Interviewer: How does an antibody grip a surface where greasy side chains sit beside charged arginines and exposed backbone? That is the problem posed by this site on a bacterial DUF4248 domain-containing protein.

The target sequence is: MPDEDFKIRSYGFQELAQLYLPHIQPRSASIRLRAWIDRSPELSQKLENLGLLKGCRILTPEMVREIVKVVGKP

The starting antibody Fv, numbered sequentially along each chain, is: VH: EVQLVESGAEVKKPGASVKVSCKASGYIFADDFIHWVRQAPGQRLEWMGWIFVHNGNTKYSQKFQDRVTITRDTSASTAYMELSSLRSEDTAIYYCARHSWGYSPSSPSDDDKLEFYWGQGTLVTVSS VL: QSALTQPASVSGSPGQSITISCTGTSSDVRYLNYVSWFQQHPGKAPKLMLYDVSKRPSGVSSRFSGSKSGNTASLTISGLQAEDEADYYCSSFDLFSPMVFGGGTKLTVL

Structure prediction before any mutation:
């Protein structure tokens, strides 16, 4: 594995979720990450403005950056 | 099952620091957020900050950001709150609280459940 | 959202229903979609009574219900009992902004 550094890039939604929540099933991790976003109105609005729509599976680098600004690196 | 056990009461002099511990059990410590909230005698609840245990990331109340440090030790399943430059008005009960979206190893489909569990509180008294 | 306003006190008689309000001072009503309510008896840690406006955790009596209209969330306690006498706090949730508590409401059961 790379030497601990997380990189800002495009991620699959499930891919990023698993980095934050490595102890649970990938689908459950995705549901959790979505819940974090949905229950965080400021972040939700920022991601919607960046083009994140319901059902999107891909997070752009800019979307990932916004998530990381709040929750920190995985 | 889920328990948060805080360290014992402390008596401090003005200008000192205090470090309160919050030991968690009954769940996967790394998957959750821990809040620190205080309550001075007869006063309302006052949020101090949180830590995301997975990565150690913190957010602090603007009021406390210059004096509070929240950390964790994942191997000990313990979060810590340290408040420096204590004043008499810092006399309060300090609570830790687990804030989680309902992951359970035995019931992973319970994803919508929000969990908020409080420690028993730690009385910190600051007096000359 | 920077503040949540609650009445300082409310009172009711056993068996009655009472309502405690929690009003945001911001026009962003989305924060109130995630309001929680905590009960605190003297000398004890707070207890979560409701989250996401109206959802009850396991073990919380169905006498406790919640609602929201505009920028005001409400906690309603029906069938008031002596043990309901406590302080009640609303709280808005946002992982990315500070958690905000209302000033608290002392409920007296007469």
């Amino acid at each position: 594995m790379p030497d601990e550094d997380f990189k800002i890039r495009s991620y699959g939604f499930q891919e990023l979720a698993q980095l934050y929540l490595p102890h649970i099933q990938p689908r459950s991790a995705s549901i959790r990450l979505r819940a974090w976003i949905d229950r965080s109105p400021e972040l939700s609005q920022k991601l919607e403005n960046l083009g994140l729509l319901k059902g999107c599976r891909i997070l752009t680098p800019e979307m990932v950056r916004e998530i990381v600004k709040v929750v920190g690196k995985p | 099952e889920v328990q948060l056990v805080e360290s014992g009461a402390e008596v401090k002099k003005p200008g000192a620091s205090v470090k309160v511990s919050c030991k968690a059990s009954g769940y996967i410590f790394a998957d959750d957020f821990i809040h620190w909230v205080r309550q001075a005698p007869g006063q309302r609840l006052e949020w101090m900050g949180w830590i995301f245990v997975h990565n150690g990331n913190t957010k602090y109340s603007q009021k406390f950001q210059d004096r509070v440090t929240i950390t964790r030790d994942t191997s000990a399943s313990t979060a810590y709150m340290e408040l420096s430059s204590l004043r008499s008005e810092d006399t309060a009960i300090y609570y830790c609280a687990r804030h989680s979206w309902g992951y359970s190893p035995s019931s992973p489909s319970d994803d919508d459940k929000l969990e908020f569990y409080w420690g028993q509180g730690t009385l910190v008294t600051v007096s000359s | 959202q920077s503040a949540l306003t609650q009445p300082a006190s409310v009172s009711g008689s056993p068996g009655q229903s009472i309502t405690i309000s929690c009003t945001g001072t911001s026009s962003d009503v989305r924060y109130l979609n995630y309001v929680s309510w905590f009960q605190q008896h003297p000398g004890k840690a707070p207890k979560l009574m409701l989250y996401d406006v109206s959802k009850r955790p396991s073990g919380v009596s169905s006498r406790f219900s919640g609602s929201k209209s505009g920028n005001t969330a409400s906690l309603t306690i029906s069938g008031l009992q002596a043990e309901d006498e406590a302080d009640y706090y609303c709280s808005s949730f946002d992982l990315f902004s500070p958690m905000v508590f209302g000033g608290g409401t002392k409920l007296t059961v007469l």

Designer: Every structure and outcome here is a computational prediction, and none comes from an assay. Each mutant is compared with the current lead, initially this starting design.

Interviewer: Does heavy W50S + Y103D make the predicted association less stable?

Designer: Yes, far less stable, with no reliable pose. Heavy W50 in CDR-H2 grazes target V70, while heavy Y103 in CDR-H3 rests on target I24 and R32. Both aromatic rings go at once, so neither mutation can be blamed individually.

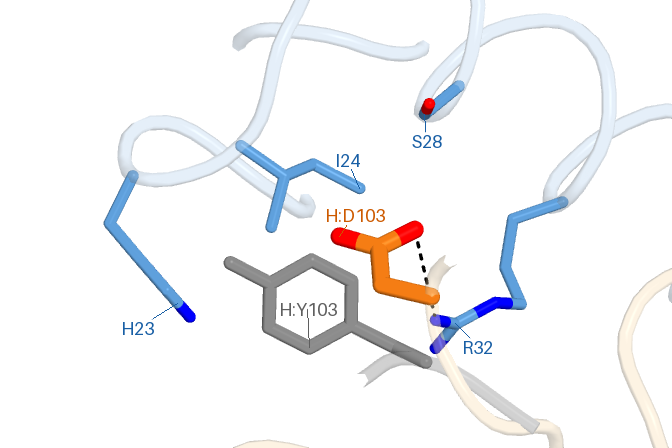
Heavy Y103D near target H23, I24, S28 and R32, with the old side chain gray, the new one orange and target residues blue. Throughout, dashed lines are the polar contacts of just the one model drawn; the description keeps to bonds found in a majority of the models.

Interviewer: How does predicted affinity change with heavy N55D + P108I?

Designer: It falls steeply, and no convincing complex forms. Heavy N55 in CDR-H2 hydrogen-bonds to the backbone of target V71 and K73, whereas heavy P108 only brushes target S28. Aspartate lacks asparagine's hydrogen-bond donor, a plausible cause, though losing proline could also disturb CDR-H3.

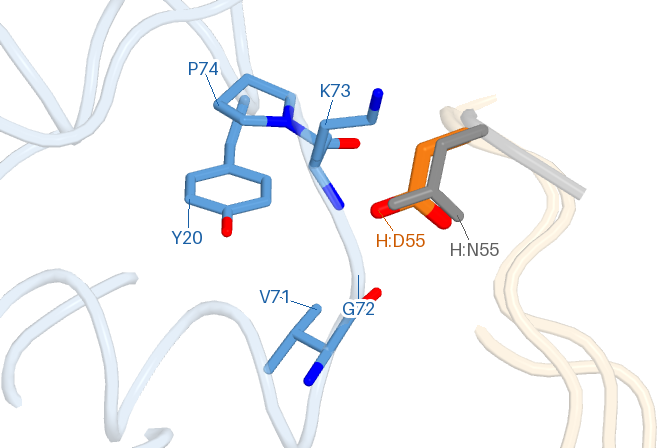
Heavy N55D, laid onto the earlier design's pose, with target Y20, V71, G72, K73 and P74.

Interviewer: What is the net effect of heavy F52L on modelled binding?

Designer: A large loss, leaving the pose uncertain. Heavy F52 in CDR-H2 nestles against target Y20, W36 and V71. Leucine is also hydrophobic, which suggests that this patch needs the ring's size and flat shape.

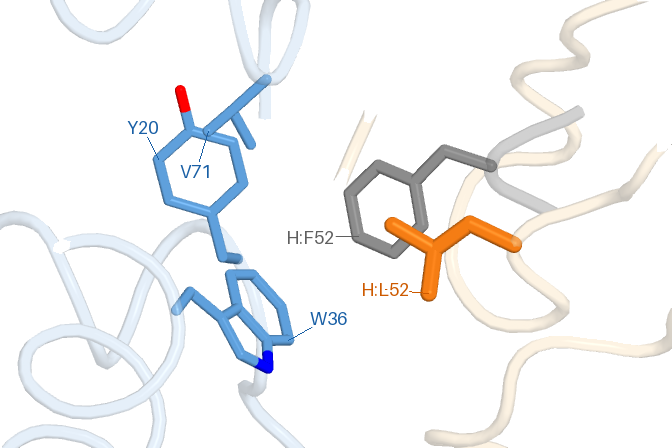
Heavy F52L with target Y20, W36 and V71.

Interviewer: Does heavy D112Y destabilize the predicted complex?

Designer: No, it becomes more stable. The aspartate in CDR-H3 hardly reaches target R39, but tyrosine lies against target I31, probably a better match for that nonpolar surface. Heavy W101 also gains target A35, although heavy F52 leaves target V71 and heavy D111 leaves target I31. This mutant becomes the current lead.

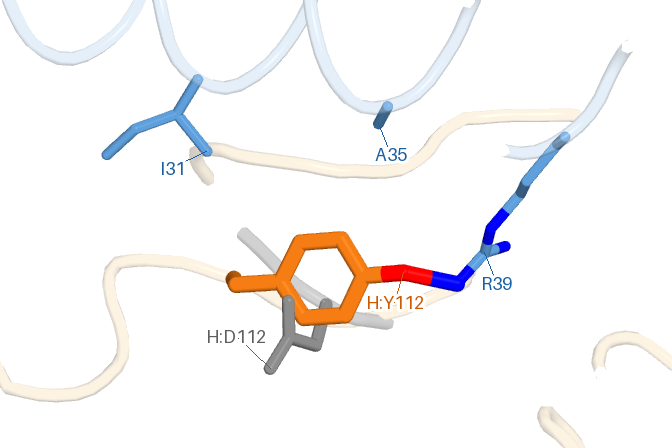
Heavy D112Y with target I31, A35 and R39.

Interviewer: What happens to predicted affinity with heavy G102I + Y103D?

Designer: It holds steady, so the lead stays. Neither CDR-H3 residue has a consistent contact in the current lead. Heavy I102 now skims target R32, and heavy D103 touches and hydrogen-bonds to target S28, without evident benefit. Aspartate is therefore tolerable here, at least in this setting.

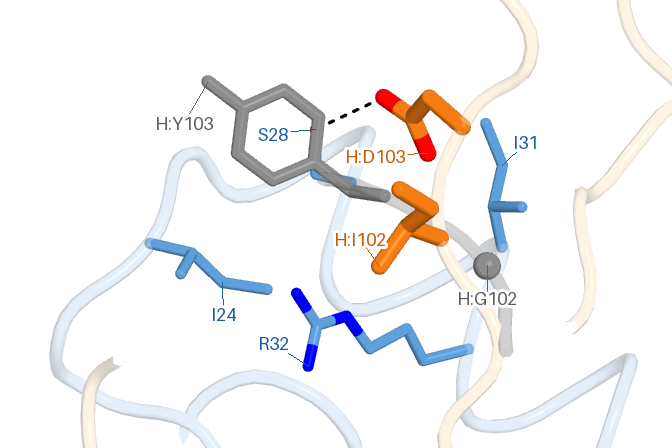
Heavy G102I + Y103D with target I24, S28, I31 and R32.

Interviewer: And the net effect of heavy F52Y on computed binding?

Designer: A large loss, with no dependable pose. Heavy F52 sits against target Y20 and W36. Tyrosine keeps the ring but adds a hydroxyl, which may be crowded or lack a polar partner there.

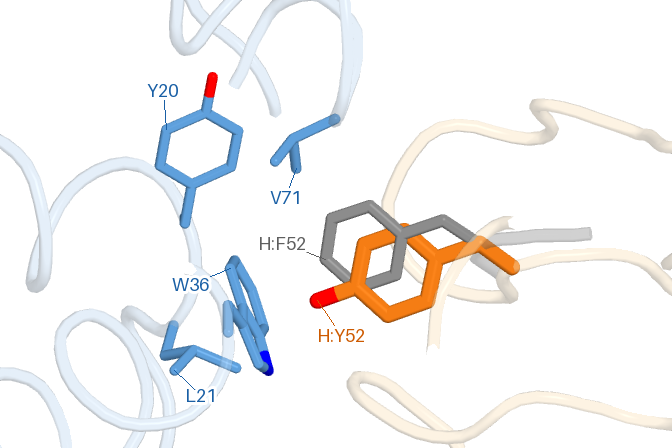
Heavy F52Y with target Y20, L21, W36 and V71.

Interviewer: Is the predicted association less stable with heavy H54Y?

Designer: Yes, much less. Heavy H54 in CDR-H2 hydrogen-bonds to the backbone of target L19 and Y20 and contacts target Y20, P22 and P74. Tyrosine gives up the L19 bond and the P22 contact. Elsewhere, heavy F33 loses target W36, and the salt bridge to target R32 moves from heavy D32 to D31. Histidine seems better sized for this backbone edge.

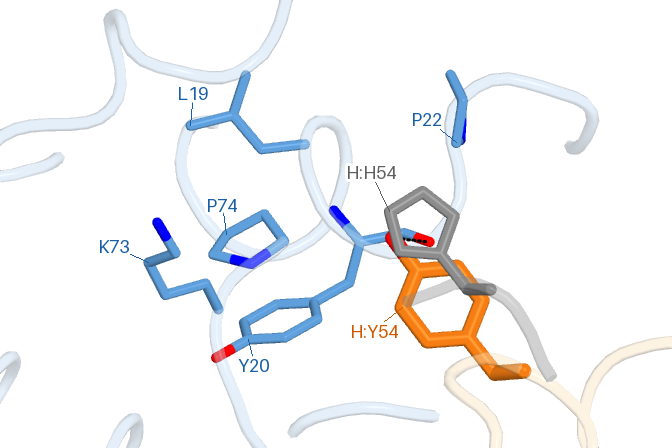
Heavy H54Y with target L19, Y20, P22, K73 and P74.

Interviewer: Describe the change in predicted affinity from light R30K.

Designer: There is essentially none, and the lead is unchanged. Light R30 in CDR-L1 hydrogen-bonds to target Q45 and the backbone of target P41, while lysine merely brushes P41. Those bonds apparently add little, perhaps because water competes for them.

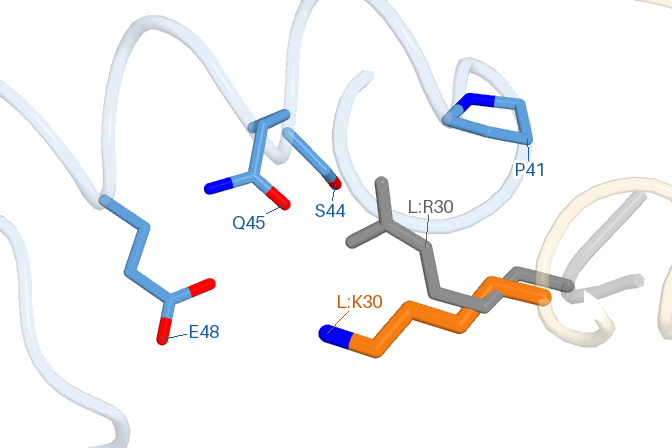
Light R30K with target P41, S44, Q45 and E48.

Interviewer: What does heavy N55Y do to modelled binding overall?

Designer: It causes a large loss, and the pose becomes unreliable. A bulky ring replaces the amide that bonds to the backbone of target V71 and K73. Together with the aspartate mutant, this suggests the position needs a compact hydrogen-bond donor.

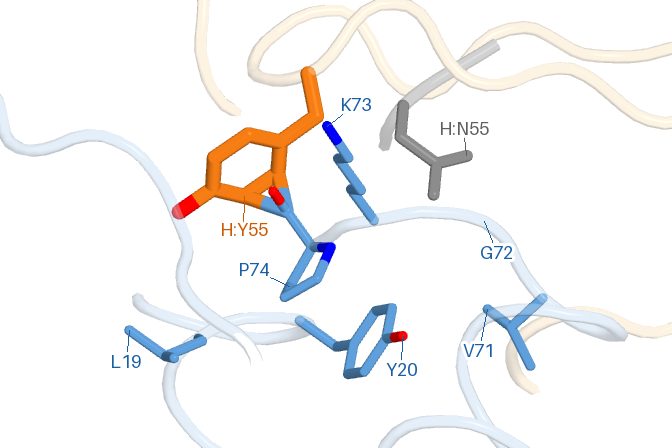
Heavy N55Y with target L19, Y20, V71, G72, K73 and P74.

Interviewer: Does heavy Y103V + D111M weaken the predicted association?

Designer: Yes, plainly. Both new CDR-H3 side chains reach target I31, where the old ones make no lasting contact, and light L95 gains target R39. However, heavy F33 loses target W36, heavy F52 loses target Y20, and heavy N57 loses its bond to the target V70 backbone. The added packing may come at the expense of the central fit.

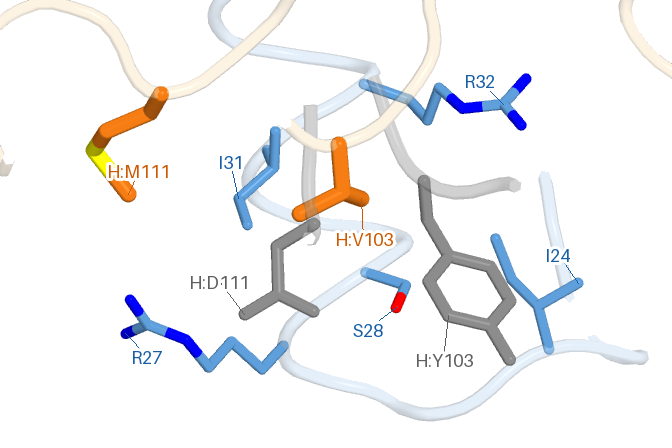
Heavy Y103V + D111M with target I24, R27, S28, I31 and R32.

Interviewer: How does predicted affinity respond to heavy F33Y + D111I?

Designer: It drops sharply, with no credible pose. Heavy F33 in CDR-H1 lies against target W36 and V71, while heavy D111 has no regular partner. A hydroxyl could be awkward in that nonpolar patch, but both mutants that make heavy D111 hydrophobic fare poorly, so the cause is unresolved.

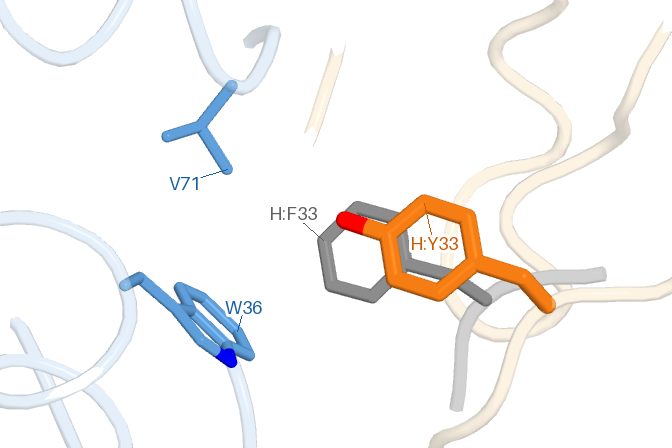
Heavy F33Y with target W36 and V71.

Interviewer: What is the net result of heavy F52L + light F96L for computed binding?

Designer: A large loss, without a well-defined complex. Heavy F52 contacts target Y20 and W36, and light F96 in CDR-L3 contacts target E42 and V70. Heavy F52L alone already disrupts the starting design, so this says little about the light-chain ring.

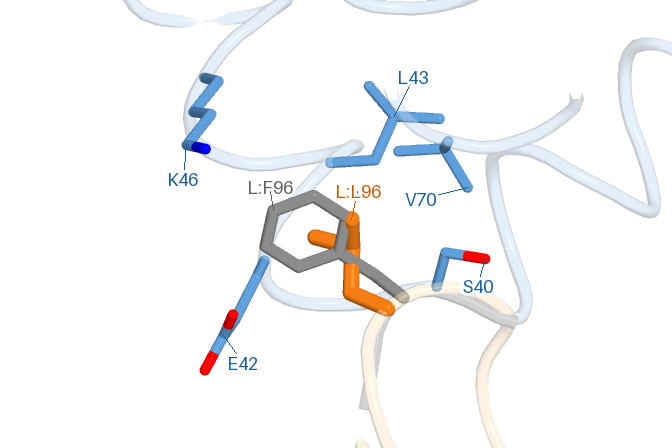
Light F96L with target S40, E42, L43, K46 and V70.

Interviewer: Does light L95K make the modelled complex less stable?

Designer: Yes, far less, and no trustworthy pose remains. Light L95 in CDR-L3 leans on target W36. Lysine probably forces a charge into a hydrophobic contact, where shedding its surrounding water is costly.

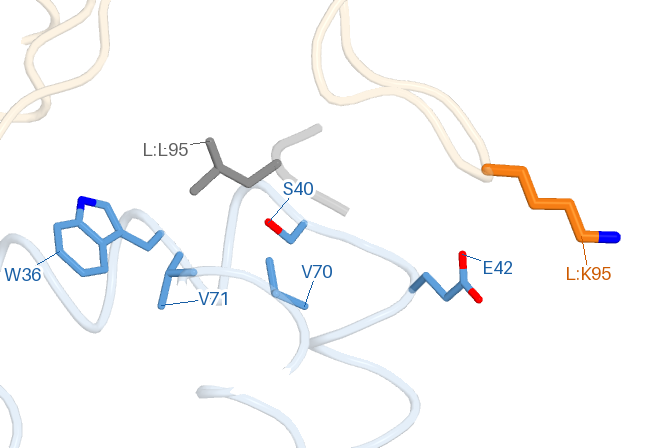
Light L95K, laid onto the earlier design's pose, with target W36, S40, E42, V70 and V71.

Interviewer: Describe the shift in predicted affinity with heavy W101F + light D94P.

Designer: It rises, and both mutations enter the current lead. Heavy W101 in CDR-H3 touches target A35, W36 and R39, while phenylalanine keeps only R39. Light D94 in CDR-L3 touches target S40 and P41, while proline keeps P41. Neighboring light L95 now packs against target R39 and forms a backbone-to-backbone hydrogen bond with it, though heavy I28 and D31 lose target H23 and L21. Proline may shape the loop, or the smaller ring may make room, but neither mutation is isolated.

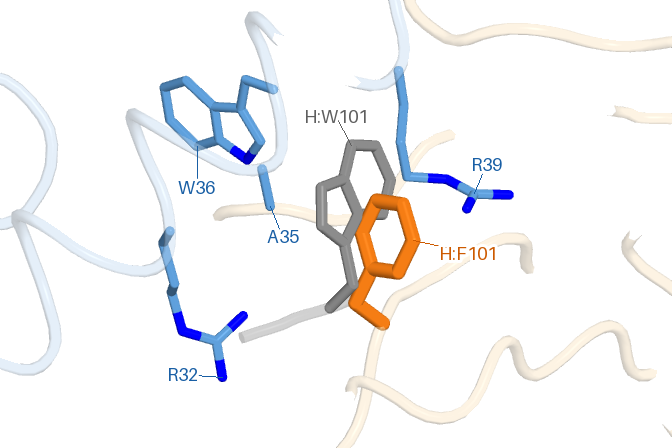
Heavy W101F with target R32, A35, W36 and R39.

Interviewer: What is the net effect of light F93Y on predicted binding?

Designer: No real effect, so it is not kept. Neither ring at this CDR-L3 position makes a persistent target contact, and the added hydroxyl seems to offer nothing.

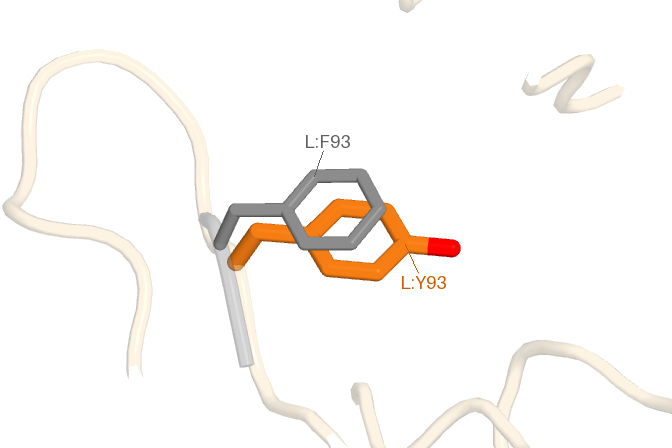
Light F93Y, with no target residue close enough to be drawn.

Interviewer: Does heavy F52Y + light F93Y destabilize the predicted association?

Designer: Yes, clearly, though a pose survives. Heavy Y52 retains the contact with target W36, and light Y93 stays clear of the target. Heavy H54 loses its packing against target Y20, while heavy Y103 gains target I31. Since light F93Y alone is neutral, heavy F52Y is the likely cause, its hydroxyl perhaps unsettling CDR-H2.

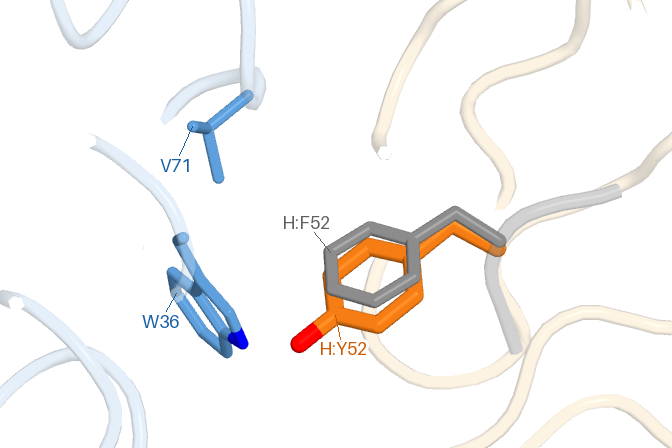
Heavy F52Y with target W36 and V71.

Interviewer: How does heavy Y103G + light Y31F change predicted affinity?

Designer: It stays about level, and the lead stands. Heavy Y103 only grazes target R32, and glycine bonds to that residue through its backbone. Light Y31 in CDR-L1 hydrogen-bonds to target E42, which phenylalanine cannot do. Either both changes matter little or they offset each other.

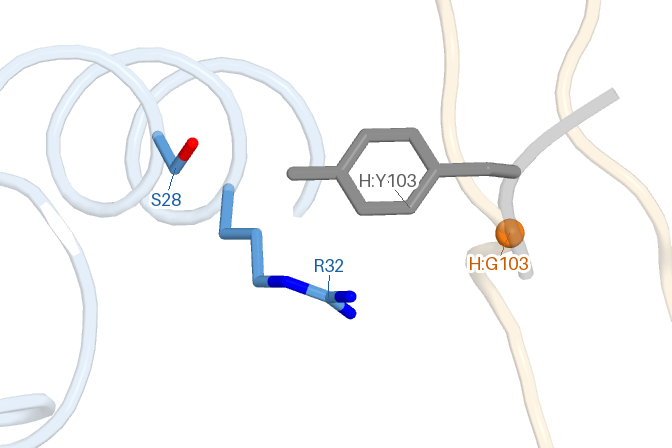
Heavy Y103G with target S28 and R32.

Interviewer: What is the net effect of heavy V53P + light F93Y on modelled binding?

Designer: A net gain, and both mutations are kept. Neither valine nor proline at this CDR-H2 position steadily touches the target, but light Y93 now makes a backbone hydrogen bond to target R39. Heavy D31 regains target L21, heavy F33 regains target W36, and heavy D32 forms a salt bridge with target R32, while heavy Y112 leaves target I31. Light F93Y alone is neutral, so proline appears necessary, possibly by stiffening the loop between heavy F52 and H54.

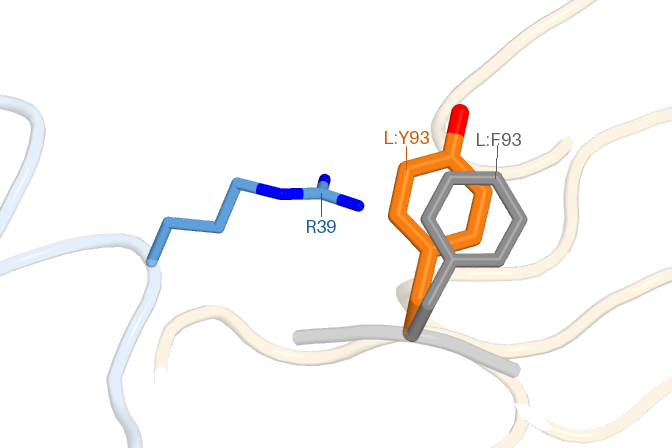
Light F93Y with target R39.

Interviewer: Which design is best overall?

Designer: That last mutant, carrying heavy V53P + W101F + D112Y and light F93Y + D94P. It is predicted to bind far better than the start, with a confidently modelled interface.

Its sequence is: VH: EVQLVESGAEVKKPGASVKVSCKASGYIFADDFIHWVRQAPGQRLEWMGWIFPHNGNTKYSQKFQDRVTITRDTSASTAYMELSSLRSEDTAIYYCARHSFGYSPSSPSDDYKLEFYWGQGTLVTVSS VL: QSALTQPASVSGSPGQSITISCTGTSSDVRYLNYVSWFQQHPGKAPKLMLYDVSKRPSGVSSRFSGSKSGNTASLTISGLQAEDEADYYCSSYPLFSPMVFGGGTKLTVL

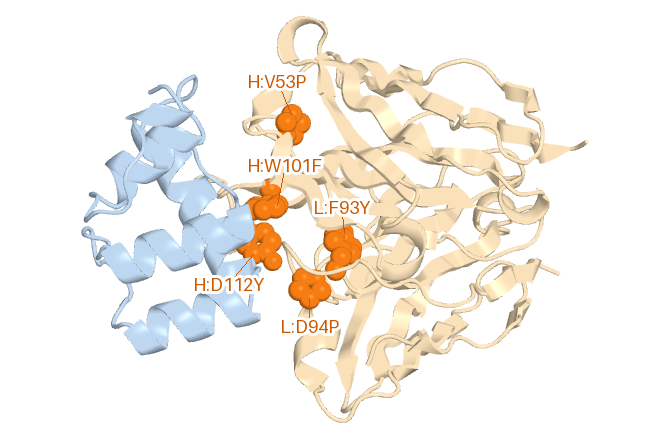
The final complex, with the target pale blue, the binder pale orange and side chains that differ from the start as orange spheres.

Interviewer: What does this target want from a binder?

Designer: The predictions favor nonpolar cover around target W36 and V71, supplied by heavy F33, F52 and F101 and light L95 and F96. Beside that patch, they favor compact hydrogen-bonding side chains facing exposed backbone: heavy H54 for target L19 and Y20, and heavy N55 and N57 for the stretch from target V70 to K73.

Target R32 pairs with heavy D32. Target R39 pairs with light D52, and also receives packing from heavy Y112 and backbone bonds from CDR-L3. Prolines at heavy 53 and light 94 accompany predicted gains, though neither is examined alone. Heavy 103 and light 30 look more forgiving.

The predictions argue against shrinking heavy F52 or giving it a hydroxyl, putting tyrosine at heavy 54 or 55, and placing a positive charge at light 95. Extra hydrophobic contact in CDR-H3 is also best avoided when it loosens the fit around target W36 and the neighboring backbone bonds.